Engineer: The target is an ESX-1 secretion-associated protein from Streptomyces: MPRQHVDPVDLPRDAAEAIREFNHLTFPTRENPSGLAYPPEAYRAIGALKALSQRLPQAFEQFDRALSVLNGRGHVSADYGTPQNHIVTASAALQDAQDHAHALAAALERAHTATSPLGYSGPITHTDTGIDDPEGE

The starting nanobody, numbered sequentially along its chain, is: QVQLQESGGGLVQAGGSLRLSCAASGSTSRISVMGWYRQAPGKEREFVAAILSLGGTIYADSVKGRFTISRDNAKNTVYLQMNSLKPEDTAVYYCAVLRLYGDEEYYWGQGTQVTVSS

Analyst: Every structure and every effect on binding here is computed rather than measured.

Engineer: How does S53L, in the binder's CDR2 loop, fare?

Analyst: It ranks worse than the start. Neither version has a reliable placement on the target, so contacts cannot explain the cost of the larger, hydrophobic leucine.

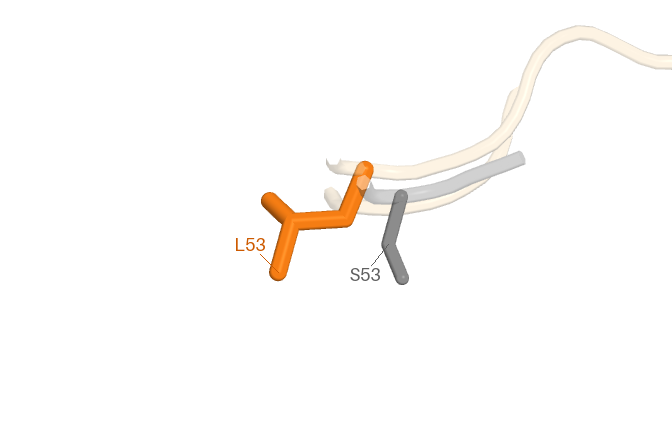
S53L is shown with the old side chain gray and the new one orange; target residues, blue in other close-ups, are too distant to draw. Throughout, dashed lines are the polar contacts of just the one model drawn; a bond that most other predictions lack is treated as absent in the text.

Engineer: What about S32L/L52H, in CDR1 and CDR2?

Analyst: This candidate underperforms in silico. Position 32 becomes hydrophobic and position 52 more polar, but the binding geometry remains too uncertain to interpret.

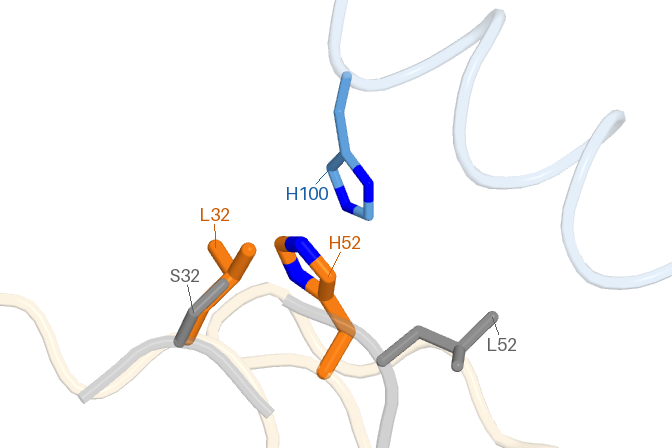
S32L/L52H is shown with target His100.

Engineer: And T57Y/I58H, both in CDR2?

Analyst: The pair is expected to hurt, so the start remains the working design. Rings replace two branched side chains, again without a dependable pose to explain the result.

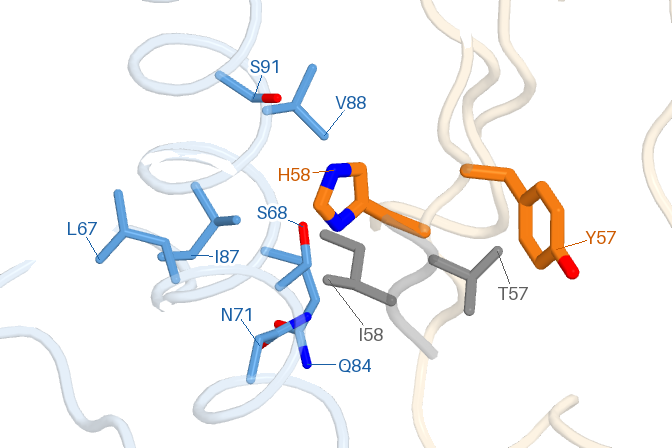
T57Y/I58H appears with target residues including Ser68, Asn71 and Ile87.

Engineer: What does L54F/L100S do, in CDR2 and CDR3?

Analyst: Predicted affinity rises sharply, and this becomes the working design. The binder now has a well-defined position against the target's helices. Its Phe54 rests against target Glu61, Asp64, Leu94, Gln95 and Gln98, with backbone hydrogen bonds to Asp64 and Arg65. Binder Ser100 touches target Asp96. A broad ring plausibly covers its patch better, and serine may suit an acidic neighbour better than leucine, but neither mutation can be credited alone.

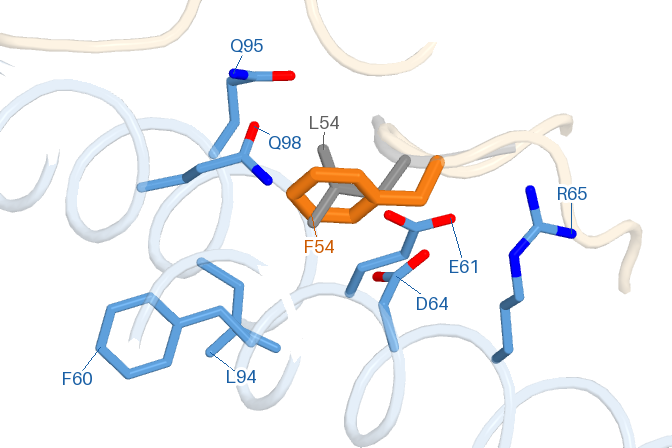
L54F is shown among target residues including Glu61, Asp64, Leu94, Gln95 and Gln98.

Engineer: How does Y101D, in CDR3, compare with that?

Analyst: It ranks better and is carried forward. Binder Tyr101 lies against target Asp96, whereas Asp101 only grazes it, and their like charges offer no obvious benefit. The gain may be indirect: binder Val33 now meets target Ser91, and binder Glu104 meets target Thr89.

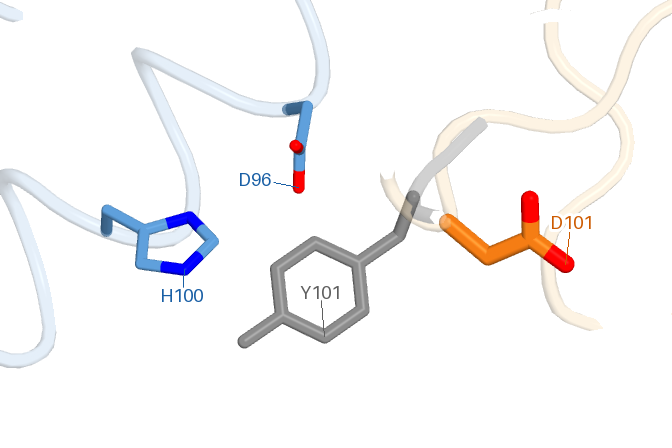
Y101D is shown with target Asp96 and His100.

Engineer: What happens with F54L/D101E?

Analyst: Predicted affinity falls steeply. Binder Leu54 keeps target Glu61 and Asp64 but loses Leu94, Gln95, Gln98 and the backbone bond to Arg65. Binder Glu101, like the aspartate, hardly reaches target Asp96. Elsewhere, binder Ser32 leaves target Gln95, while binder Tyr106 gains target Val88. The missing ring looks the likelier cause, though this pair cannot establish that.

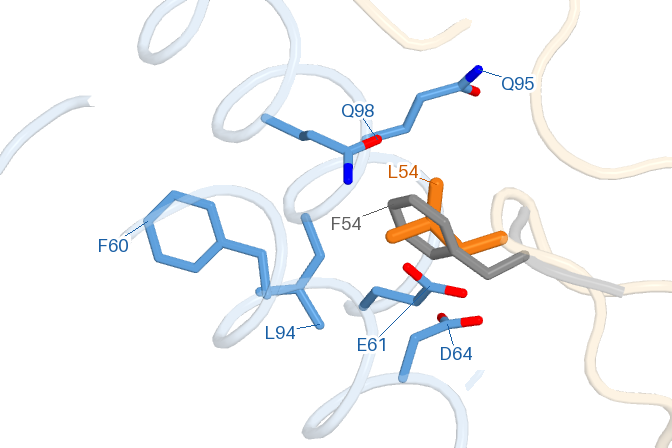
F54L appears with target residues including Glu61, Asp64 and Leu94.

Engineer: And S53A/G56N, within CDR2?

Analyst: This candidate outperforms the working design in silico and replaces it. Binder Ala53 gives up serine's side-chain hydrogen bonds to target Ser91, but keeps the backbone bond and nestles against Ser91 and Gln95. Where binder Gly56 only brushes target Ser68, Asn56 hydrogen-bonds to target Asp64 and lies along Arg65 and Ser68. Other contacts rearrange, with new hydrogen bonds from binder Ser32 to target Gln95 and from the binder's Thr57 backbone to target Ser68. The amide seems well matched to this polar patch, although either mutation could contribute.

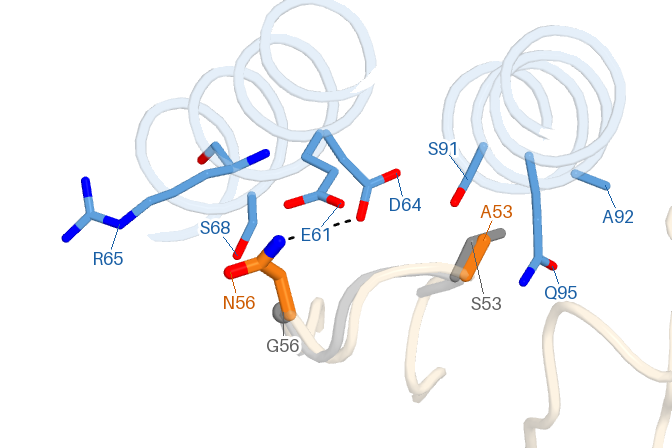
S53A/G56N is shown with target residues including Asp64, Arg65, Ser68 and Ser91.

Engineer: What about A53V/S100R, across CDR2 and CDR3?

Analyst: It is predicted to weaken binding greatly. Binder Val53 keeps alanine's contacts, and Arg100 adds a hydrogen bond to target Gln95 and a salt bridge to Asp99. However, binder Arg30 loses its own bridge to that aspartate, and binder Glu104 leaves target Thr89 and Ala93. The added bulk may displace useful contacts, with one arginine merely taking another's partner.

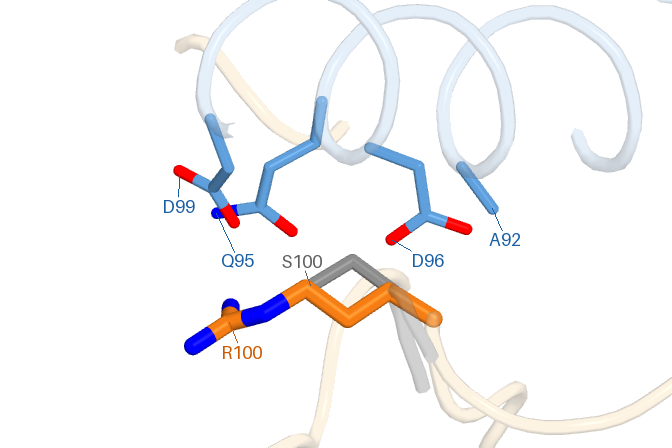
S100R is shown with target Ala92, Gln95, Asp96 and Asp99.

Engineer: How does G55R, in CDR2, do?

Analyst: Predicted affinity is essentially unchanged, and the working design keeps Gly55. Both glycine and arginine only skim target Asp64, so the positive charge apparently finds no partner.

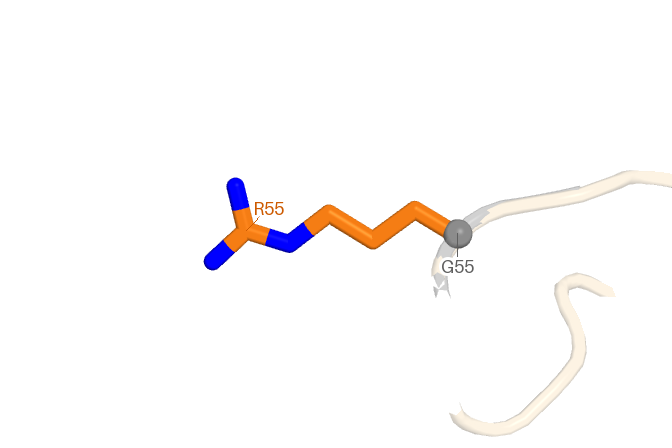
G55R is shown with no target residue near enough to draw.

Engineer: And its neighbours, with F54H/N56S?

Analyst: That candidate ranks far worse. Binder His54 hydrogen-bonds to target Asp64 and Gln98 but no longer lies against Leu94 or Gln95. The shorter binder Ser56 loses the bond to target Asp64 and scarcely reaches Arg65 and Ser68. Binder Arg30 also loses its bridge to target Asp96. The new polar bonds seem unable to repay these losses, though the blame cannot be divided.

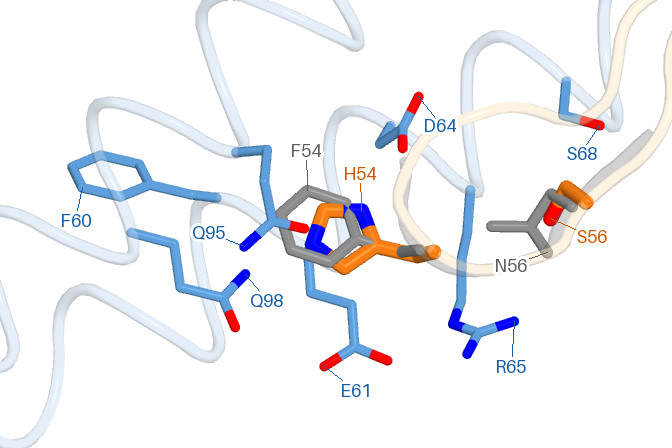
F54H/N56S appears with target residues including Asp64, Arg65, Ser68 and Gln98.

Engineer: What comes of N56T/D101K?

Analyst: It is expected to hurt. Binder Thr56 hydrogen-bonds to target Ser68 instead of Asp64, and binder Lys101 makes no salt bridge with target Asp96 despite the opposite charge. The binder's framework also loosens, Tyr37 from target Asn85 and Lys64 from target Gly72. Threonine may lack asparagine's reach, but its effect is not isolated.

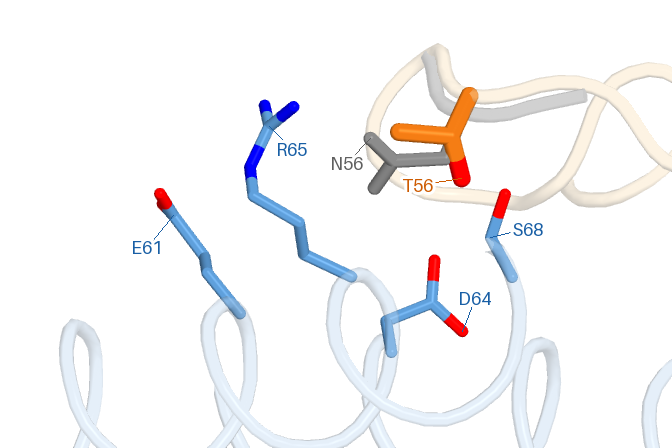
N56T is shown with target Glu61, Asp64, Arg65 and Ser68.

Engineer: What does F54L do by itself?

Analyst: It underperforms by a wide margin in silico. Binder Leu54 retains target Glu61 and Asp64 but loses Leu94, Gln95 and Gln98. This isolates the value of phenylalanine. Hydrophobicity alone appears insufficient, and the larger ring is probably needed to span both groups of residues.

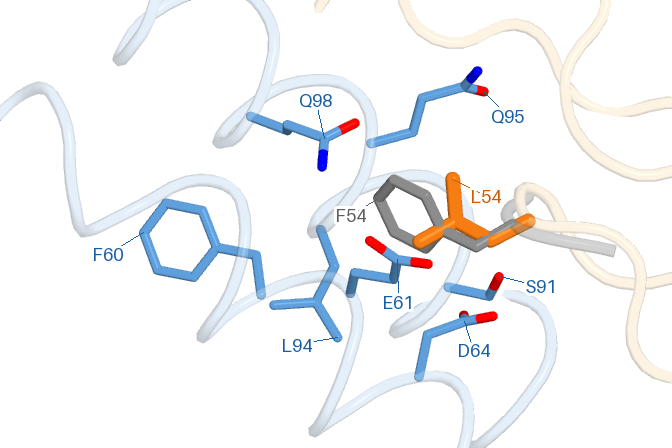
F54L is shown with target residues including Leu94, Gln95 and Gln98.

Engineer: How about R30H/S32Q, in CDR1?

Analyst: Predicted affinity falls. Binder Arg30 forms salt bridges with target Asp96 and Asp99, whereas the shorter, mostly neutral histidine makes no lasting contact. Binder Gln32 keeps a hydrogen bond to target Gln95 and adds others to Asp96 and the Ala92 backbone, but binder Val33 and Leu98 lose some packing. The extra bonds probably cannot offset that and the lost charge pairing.

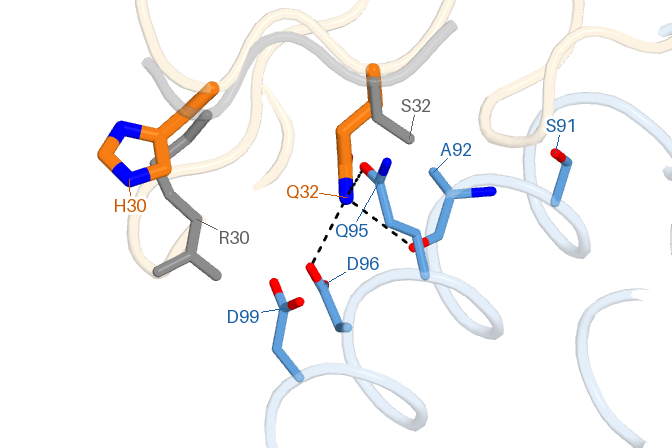
R30H/S32Q appears with target residues including Ala92, Gln95, Asp96 and Asp99.

Engineer: And I58H/E104L, in CDR2 and CDR3?

Analyst: The pair is predicted to weaken binding substantially. Binder His58 gains hydrogen bonds to target Ser68 and Asn71 but loses isoleucine's contact with Gln84. Binder Leu104 removes a negative charge near target Asp96, yet loses target Ala93. Binder Leu52 also comes away from target Asp64 and Ile87. Poorer fit may outweigh both the new bonds and the relieved repulsion.

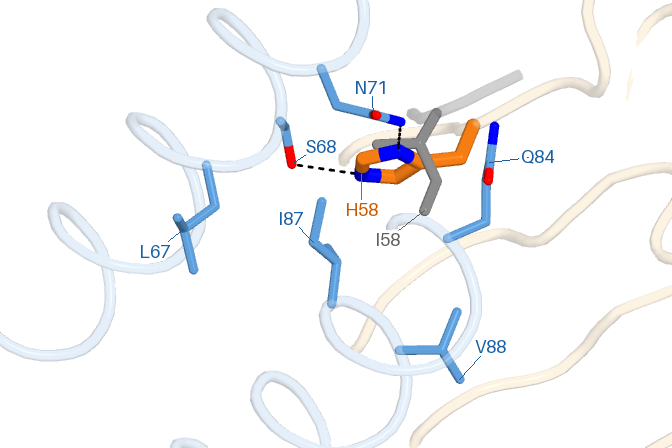
I58H is shown with target residues including Ser68, Asn71, Gln84 and Ile87.

Engineer: What about V33I/L98F, in CDR1 and CDR3?

Analyst: It ranks worse. Binder Ile33 touches target Val88, Ser91 and Ala92, just as valine does, while binder Phe98 keeps target Ala92 but loses Val88. Binder Ser32 and Ser100 lose packing too, suggesting that extra bulk here holds neighbouring residues off the helix.

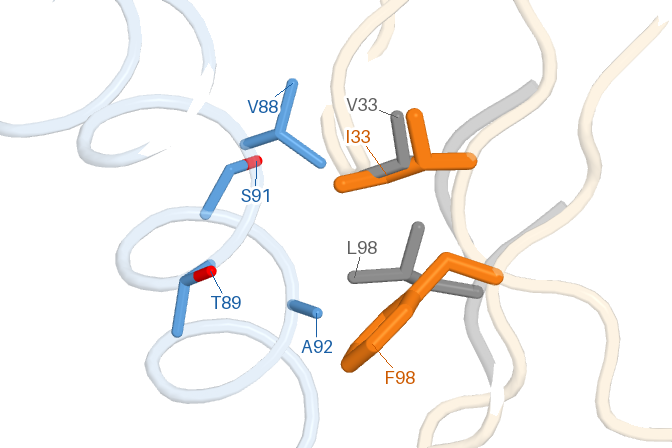
V33I/L98F is shown with target Val88, Thr89, Ser91 and Ala92.

Engineer: Which design is best overall?

Analyst: The one carrying S53A/L54F/G56N/L100S/Y101D, which ranks far better than the start and has a confidently predicted interface: QVQLQESGGGLVQAGGSLRLSCAASGSTSRISVMGWYRQAPGKEREFVAAILAFGNTIYADSVKGRFTISRDNAKNTVYLQMNSLKPEDTAVYYCAVLRSDGDEEYYWGQGTQVTVSS

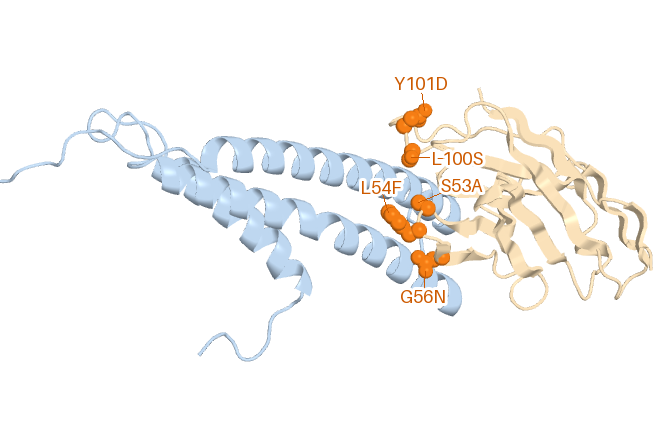
The final complex shows the target in pale blue, the binder in pale orange and the mutated side chains as orange spheres.

Engineer: So what does this target want from a binder?

Analyst: The predictions most clearly favor binder Phe54, a large nonpolar ring spanning target Glu61 and Asp64 across to Leu94, Gln95 and Gln98. They also prefer aspartate to tyrosine at binder position 101, probably indirectly.

The other preferences are less certain because they come from paired mutations. In the binder, they point to a small Ala53 beside target Ser91, an Asn56 amide for target Asp64, a positive Arg30 for target Asp96 and Asp99, and a compact Ser100. Binder Val33, Leu52, Ile58 and Leu98 supply aliphatic packing around target Ile87, Val88 and Ala92.

The predictions disfavor shrinking Phe54, crowding the helix with larger side chains, and trading established packing or salt bridges for extra hydrogen bonds.